# A minibinder against a Micromonospora CU044_5270 family protein

Our starting design was a 68-residue minibinder, with three helices and the loop after the third set against a CU044_5270 family protein from Micromonospora. All the complexes here were computer models, and every binding outcome was a prediction drawn from them rather than a measurement.

Target sequence: MSASPQPDLATAAARHGSLAVTRLVYPQPARHALRNLAATIATSPCDTASGRYDLIRYQQWRSESSPGEPETLQEVVRWNTGDLSGAQLATRHPPGPAPMTKHWWDPGQIPSDIPVNPILDPRQPFVIIDRLRHDNDRDYTAADAVQAIAELVSWHNARRDERATVLTTLAQYDQLVFYPRVSDRAGRVGVAIAATDSDDSQRRVLVVDPVTGDVLAYETARPDEIGAWRPTSYLLVMGRTRVDARWWEQPGPPPPARLHPQRARIDLSLFATPCLPMPEGDSR

Starting binder sequence: MEKKIRREIREGFRNRPGLYKEAKPFLKELAEKYGVPFEEVVSIFYRLQLRGPNDFHEKLDVEELLED

Structure prediction before any mutation:
Amino acid sequence: MSASPQPDLATAAARHGSLAVTRLVYPQPARHALRNLAATIATSPCDTASGRYDLIRYQQWRSESSPGEPETLQEVVRWNTGDLSGAQLATRHPPGPAPMTKHWWDPGQIPSDIPVNPILDPRQPFVIIDRLRHDNDRDYTAADAVQAIAELVSWHNARRDERATVLTTLAQYDQLVFYPRVSDRAGRVGVAIAATDSDDSQRRVLVVDPVTGDVLAYETARPDEIGAWRPTSYLLVMGRTRVDARWWEQPGPPPPARLHPQRARIDLSLFATPCLPMPEGDSR
Amino acid sequence: MEKKIRREIREGFRNRPGLYKEAKPFLKELAEKYGVPFEEVVSIFYRLQLRGPNDFHEKLDVEELLED
């Protein structure tokens, strides 16, 4: 079968206590740990793909924010390339009016401030966050940097040298805290890089693969009444690769047909990418 | 000008959890405050939602915002 069983909200809710943000232990200063990691990361299996489009798959969960505002879980498949064309499929749980929302961009239609082809110059690490955020008037915080990297990886298929640059950029933020062993929502083992917003309203955590430097997850939490961190969202990177075609551009049997994005069949198995560590208990 | 609008949008939705139910009036207030077309404020909001993980509770359909 080409598709995994759909996750449900009860399963997501049952796993909230397994999020890295709730089990951060053995805090360390981040600077040396991140510089060492950046110097030692290896090529990822995700780095070997070729194709016209970057393709990124991620899962995004948001907790119930108030009575009557239910939690949501969304699975996203996203294509993009340097000419600012791309596409996006999103499946929401609970479902909206349609089981899957479809979006596509002709060349030039992805907004130019989206980081599909960022300039990540390792010689200028202090300006990288400014280029990614370009919505701050000054003084980016460590929390801003963590969020900017999460935004980056939701759009950009980072090569090894770019992942190293991200780590050395993060190392410039003295307020970051490094945690040497965590597990993300999928049970993948990583390291965590955490910061708290300047008003203490939210903690932001990146989970990173300690071998490849891949960002595996981004998590947020707020303090509850007794000071424990209550999870509020996660982004879980399921895979990244490159492909030659969006869903309506797949080659089909003869004769050739001009396919429209709204009408073309979607076969997500053509975009599966198991190059990141597999979540426990998930089979394909 | 756009930077200030982006910041107010992020801060508004972060600080007011139910604001997305009242998003259209809020965005209209920002358009009036900064003297820009409502469509421009909606475009800025769309790009913020599109960028990735953010503090917005739920992604809003920008076409529905413009219809009313």
């Amino acid at each position: 079968m080409s598709a995994s069983p759909q996750p449900d909200l009860a399963t997501a809710a049952a796993r909230h206590g397994s999020l890295a943000v709730t089990r951060l232990v053995y805090p360390q200063p981040a600077r040396h740990a991140l510089r060492n990691l950046a110097a030692t990361i290896a090529t990822s299996p995700c780095d070997t793909a070729s194709g016209r489009y970057d393709l990124i798959r991620y899962q995004q969960w948001r907790s119930e924010s108030s009575p009557g505002e239910p939690e949501t879980l969304q699975e996203v498949v996203r294509w993009n390339t340097g000419d600012l064309s791309g596409a996006q499929l999103a499946t929401r749980h609970p479902p909206g009016p349609a089981p899957m929302t479809k979006h596509w961009w002709d060349p030039g239609q992805i907004p130019s401030d989206i980081p599909v082809n960022p300039i990540l110059d390792p010689r200028q690490p202090f300006v990288i966050i400014d280029r990614l955020r370009h919505d701050n008037d000054r003084d980016y915080t460590a929390a801003d940097a963590v969020q900017a990297i999460a935004e980056l990886v939701s759009w950009h298929n980072a090569r090894r040298d770019e992942r190293a640059t991200v780590l050395t950029t993060l190392a410039q933020y003295d307020q970051l805290v490094f945690y040497p062993r965590v597990s993300d929502r999928a049970g993948r083992v990583g390291v965590a890089i955490a910061a708290t917003d300047s008003d203490d309203s939210q903690r932001r955590v990146l989970v990173v693969d300690p071998v490849t430097g891949d960002v595996l997850a981004y998590e947020t939490a707020r303090p509850d009444e007794i000071g424990a961190w209550r999870p509020t969202s996660y982004l879980l990177v399921m895979g990244r690769t490159r492909v030659d075609a969006r869903w309506w551009e797949q080659p089909g049997p003869p004769p050739p047909a001009r396919l429209h994005p709204q009408r073309a069949r979607i076969d997500l198995s053509l975009f599966a990418t198991p190059c990141l560590p597999m979540p426990e208990g998930d089979s394909r | 000008m756009e930077k200030k609008i982006r910041r107010e949008i992020r801060e508004g939705f972060r600080n007011r959890p139910g604001l997305y139910k009242e998003a259209k009036p809020f965005l209209k207030e920002l358009a009036e405050k900064y003297g820009v077309p409502f469509e421009e404020v909606v475009s800025i909001f769309y790009r913020l939602q599109l960028r990735g993980p953010n503090d917005f509770h739920e992604k809003l359909d920008v076409e529905e915002l413009l219809e009313d």

The binder's first helix lay along the target's loop around His134 and Asp135. Its third helix set Leu50 against the target's Trp105 and Trp155, while neighboring Arg51 formed a salt bridge with target Glu151. The binder's following loop then ran past the target's Tyr218, Arg62 and Glu69.

Each variant was built on the best design so far, the working design, and compared with it. Edits always refer to binder residues.

## The end of the third helix

We began with L50Y. The binder's Leu50 had rested among the target's Trp105, Pro111, Ile114 and Trp155, its backbone hydrogen-bonded to Trp155. The variant was predicted to bind far more weakly, and no reliable pose emerged. Tyrosine's long, rigid ring and polar tip may have fitted poorly in this hydrophobic pocket.

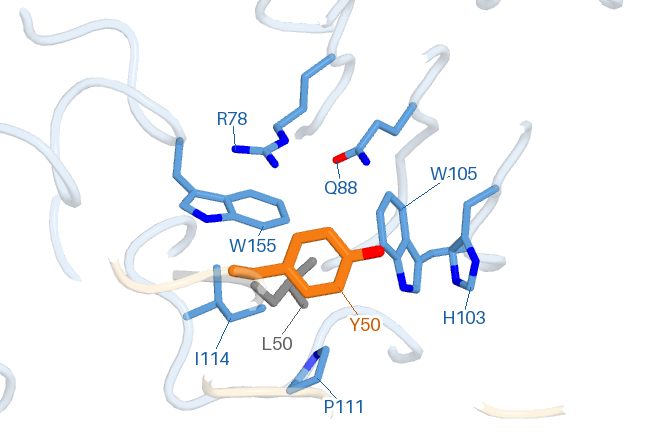
The L50Y edit beside target Trp105, Ile114 and Trp155, with the old side chain in gray, the new one in orange and target residues in blue. Only one of the repeated predictions is pictured each time, with dashes for its possible hydrogen bonds; the text goes by what most predictions agree on, which may be fewer bonds.

L50V put a smaller side chain into the same pocket. Predicted binding was again much weaker, with no trustworthy placement of the binder. Valine is hydrophobic, but it is shorter and less comfortable in a helix, so the site probably wanted leucine's shape as well as its greasiness. Leu50 stayed.

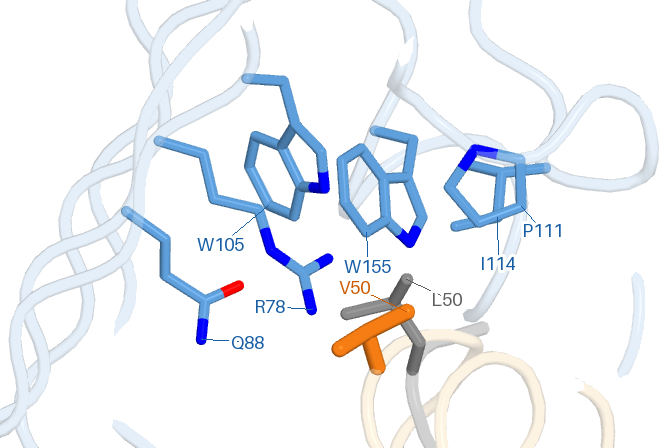
The L50V edit with target Trp105, Pro111, Ile114 and Trp155.

Just beyond the helix came G52S, where glycine had only grazed the target's Glu151 and Ser154. This variant was predicted to bind more tightly and became the working design. The serine hydrogen-bonded to Glu151, and binder Asn54 gained contacts with target Tyr218 and Ser233, although the Arg51 backbone lost its bonds to target Ser154 and Trp155. A small hydrogen-bond donor beside a carboxylate plausibly explained the gain.

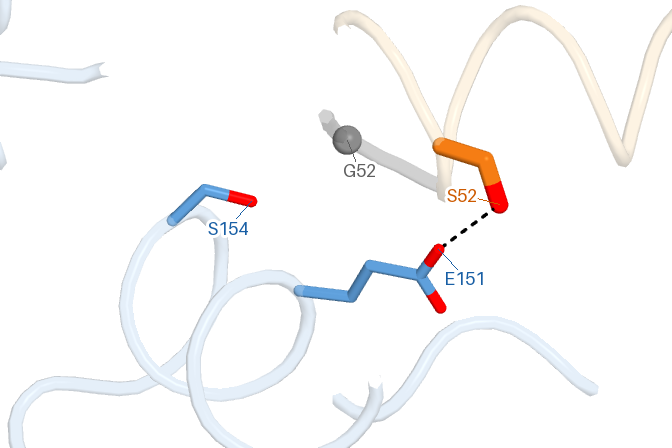
The G52S edit beside target Glu151 and Ser154.

K3E/R51S changed both the first and third helices. Lys3 had touched the target's His134 and Asp135 and paired with Asp137. Arg51 had lain against target Ile114, bonded to the backbone of Asp113 and Leu132, and paired with Glu151. Much weaker binding was predicted, and the pair was dropped. The model offered no dependable pose. Serine could hardly span arginine's network, and glutamate may have been repelled by the aspartates, but the two effects could not be separated.

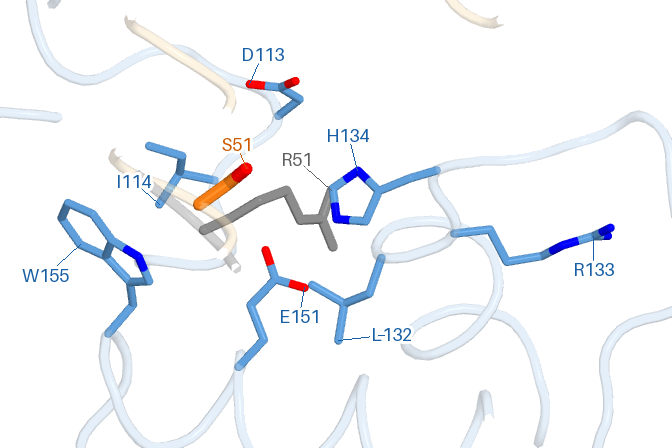
The R51S edit with target Asp113, Ile114, Leu132 and Glu151.

## The binder's loop and the neighboring helices

Further along the loop, H57F replaced a histidine that had touched the target's Glu69 and Pro70 and bonded to the Pro70 backbone. The variant was predicted to bind about as tightly as before and was not kept. Phenylalanine leaned on target Arg62 and Thr72 instead, while binder Tyr46 lost its hydrogen bond to target Trp105. One set of contacts seemed to have been traded for another of similar worth.

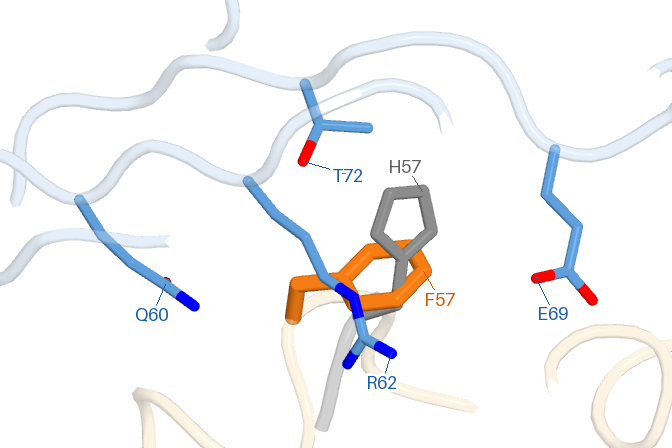
The H57F edit near target Arg62, Glu69 and Thr72, with the old binder laid onto the new pose.

Y20P/H57E altered that histidine again, along with a second-helix tyrosine that had just brushed target Glu69. Here too the predicted binding hardly moved, and the working design stood. Pro20 made no lasting contact, and Glu57 hydrogen-bonded to target Ser65. With an aromatic and an acidic replacement both accommodated, position 57 looked permissive.

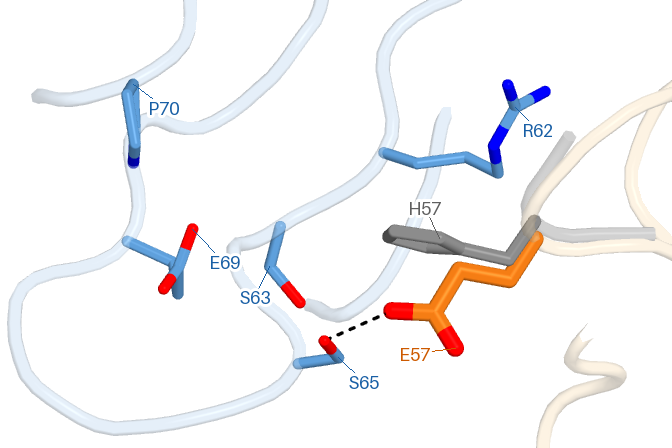
The H57E edit with target Arg62, Ser65, Glu69 and Pro70.

Next was N15W/N54Q. Asn15, in the first helix, had no stable partner, whereas Asn54 had lain against the target's Tyr218 and Ser233 and hydrogen-bonded to the latter. This pair was predicted to bind far more weakly. With no credible pose to inspect, we could not tell whether the bulky tryptophan, the displaced amide at position 54 or both were responsible.

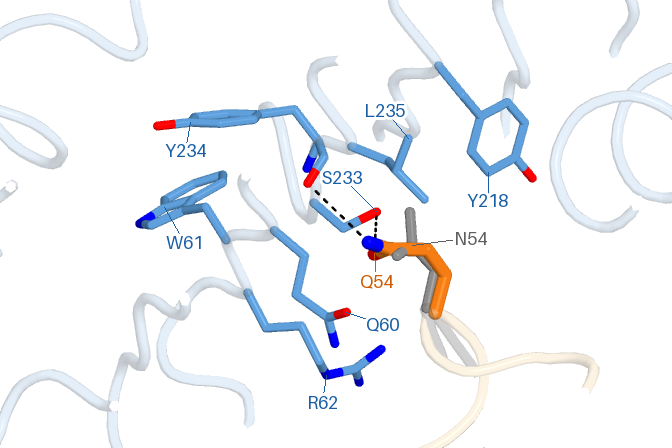
The N54Q edit among target Arg62, Tyr218, Ser233 and Leu235.

R10N/R51W replaced two arginines. Arg10 had formed salt bridges with target Asp135 and Glu151, despite the positive charge of target Arg133 nearby. Arg51 had also paired with Glu151, besides holding the target backbone at Asp113 and Leu132. The prediction was for much weaker binding, without a convincing complex, so both arginines stayed. Removing Glu151's positive partners was a likely cause, though neither edit was tested alone.

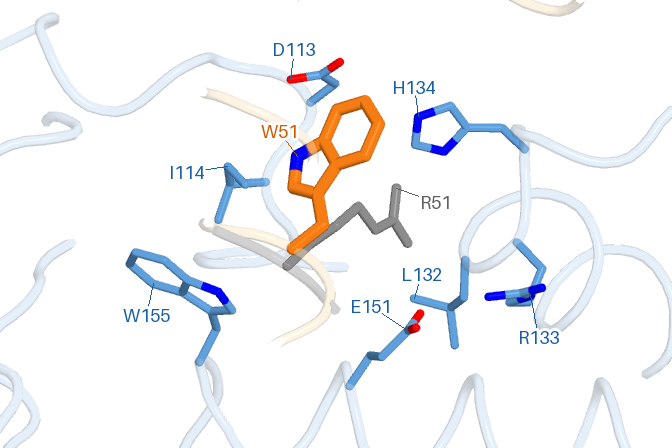
The R51W edit with target Ile114, Leu132, His134 and Glu151.

## The target's strands and the loop around Glu69

K59F changed a loop lysine that had scarcely reached the target's Gln74. Tighter binding was predicted, and the edit joined G52S in the working design. The phenylalanine lay against target His103, and its backbone bonded to Gln74. Elsewhere, binder Asn15 gained a hydrogen bond to target Arg222, and binder Lys21 a salt bridge with target Glu69. A ring probably covered this strand surface better than a flexible, charged chain, and the wider settling of the binder may have helped.

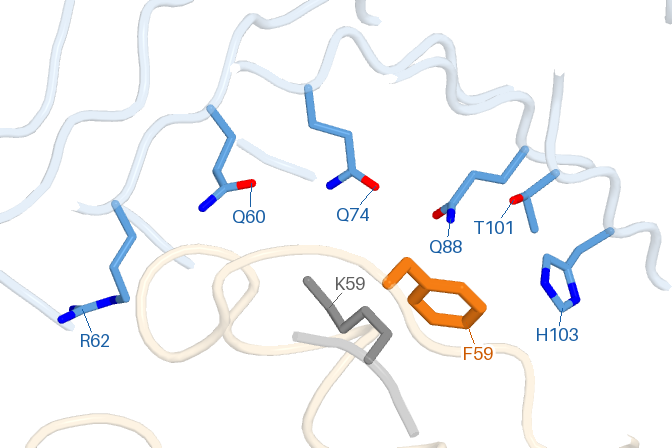
The K59F edit beside target Gln74, Gln88, Thr101 and His103.

K21R then altered the second-helix lysine in that new salt bridge with Glu69. The variant was predicted to bind no more tightly and no more weakly, so lysine remained. Arginine made the same bridge, suggesting that either positive side chain could serve.

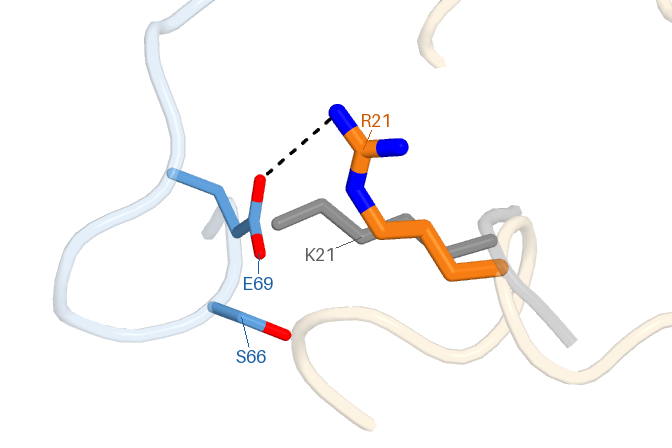
The K21R edit near target Ser66 and Glu69.

Next door, E22Q removed the charge from a glutamate with no persistent target contact. This variant was predicted to bind more weakly and was set aside. The glutamine found no partner either, yet the binder lost its links from Asn15 to target Arg222 and from Lys21 to target Glu69, while gaining others. The effect was presumably indirect, and contacts at position 22 did not explain it.

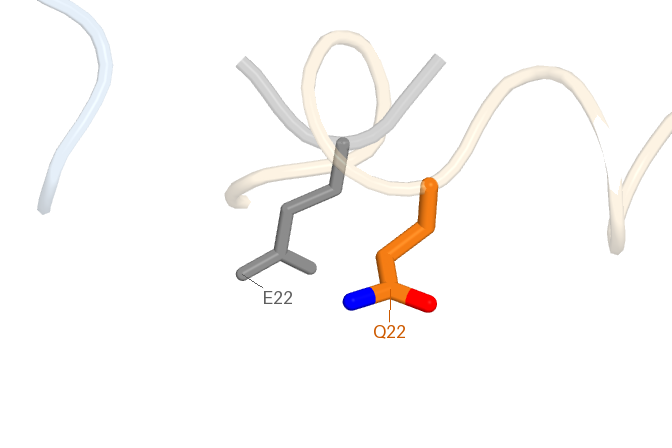
The E22Q edit, with no target residue close enough to be drawn.

## Around the target's Gln147 and Tyr218

Y46E/N54M combined a third-helix edit with a loop edit. Tyr46 had touched the target's His103 and hydrogen-bonded to Trp105. Asn54 had lain against target Tyr218 and Leu235, bonding to Ser233 and, through its backbone, to Arg62. The pair was predicted to bind more tightly, and both edits were carried forward.

Glu46 only skimmed His103. Met54 kept the backbone bond to Arg62 and stretched across target Gln147, Ala150, Glu151 and Tyr218, while binder Asp55 gained a hydrogen bond to Gln147. Methionine's flexible, nonpolar chain may have suited this surface better than an amide, which would also fit the earlier glutamine variant. Still, neither edit was isolated, so the credit belonged to the pair.

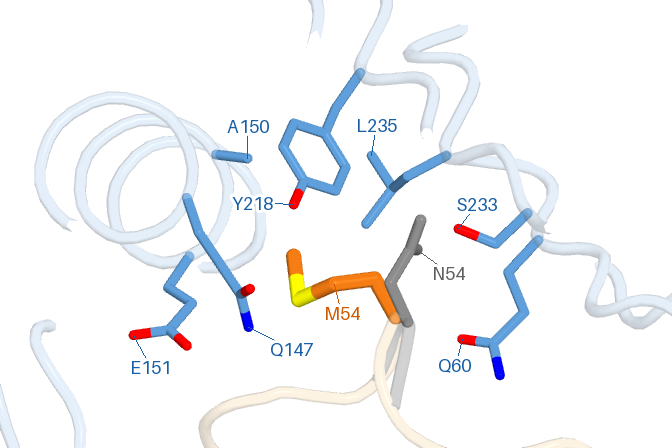
The N54M edit among target Gln147, Ala150, Glu151 and Tyr218.

In Y20V/F56W, the tyrosine being replaced had by now come to lie against target Glu64 and hydrogen-bond to it, while Phe56 only lightly touched target Gln60 and Arg62. Predicted binding was weaker, and we kept the working design. Val20 made only glancing contact with target Glu69, and the Trp56 backbone bonded to Gln60. Binder Arg10 lost its bridge to target Glu151, and binder Arg14 its bonds to target Arg62 and Gln147. The larger ring may have shifted the binder, or Tyr20 may have mattered more than when proline replaced it.

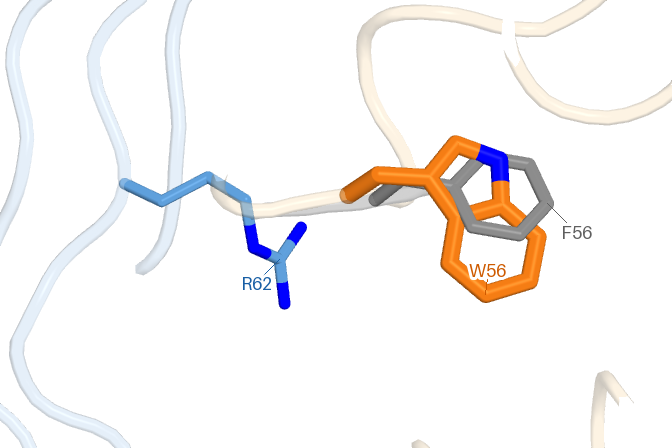
The F56W edit beside target Arg62.

## The first and third helices

K3N replaced the lysine that paired with target Asp137. The variant was predicted to bind about equally well and was not adopted. Asparagine made only faint contact with the target loop from His134 to Asp137, but binder Arg7 picked up a salt bridge with Asp135, perhaps compensating. Lys3 therefore seemed dispensable, which pointed toward Arg51 in the earlier K3E/R51S result, without clearing the glutamate.

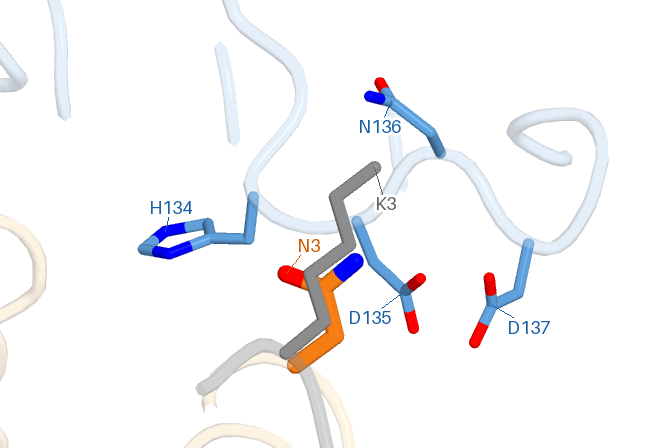
The K3N edit beside target His134, Asp135, Asn136 and Asp137.

N15L/L50E removed an asparagine bonded to target Arg222 and a leucine nestled against target His103, Trp105 and Trp155. Far weaker binding was predicted, and no reliable pose was found. Burying a charge among those rings was probably costly, in line with the other replacements of Leu50, although losing Asn15 may have contributed.

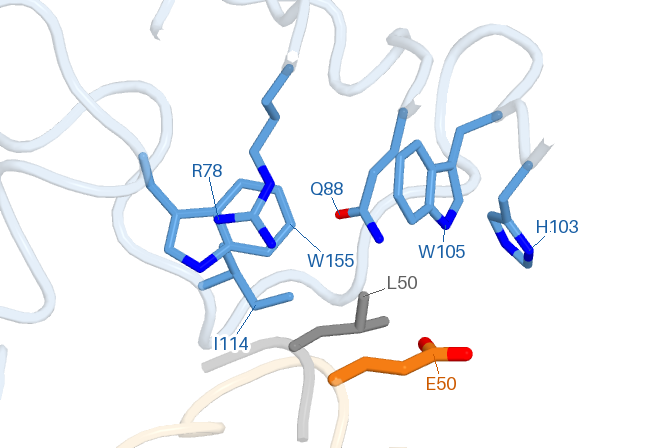
The L50E edit with target Arg78, His103, Trp105 and Trp155.

## The interface as a whole

The best design overall carried Y46E/G52S/N54M/K59F. It was predicted to bind far more tightly than the starting design, and its interface was modeled with confidence.

Final binder sequence: MEKKIRREIREGFRNRPGLYKEAKPFLKELAEKYGVPFEEVVSIFERLQLRSPMDFHEFLDVEELLED

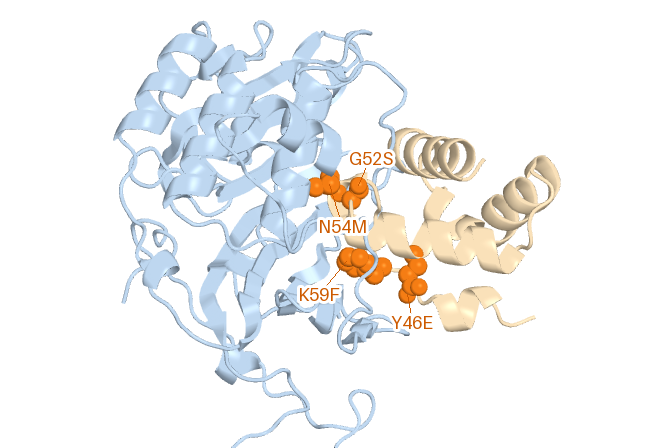
The whole final complex, with the target in pale blue, the binder in pale orange and side chains that differ from the start as orange spheres.

So what did this target want? Most clearly, the predictions favored leucine at binder position 50, against the target's Trp105 and Trp155. Around target Glu151, they favored a small hydrogen-bond donor at binder position 52 and arginines at 10 and 51, though the arginines were only changed in paired edits. They also favored an aromatic ring at 59, which ended up on target Gln88, Ala90 and Thr101, and methionine at 54 beside target Ala150 and Tyr218, in combination with Glu46.

Binder positions 3 and 57 allowed some latitude, and 21 accepted lysine or arginine. The predictions argued against resizing or charging Leu50, stripping positive charge from around target Glu151, and treating a residue such as binder Glu22 as free to change merely because it did not touch the target.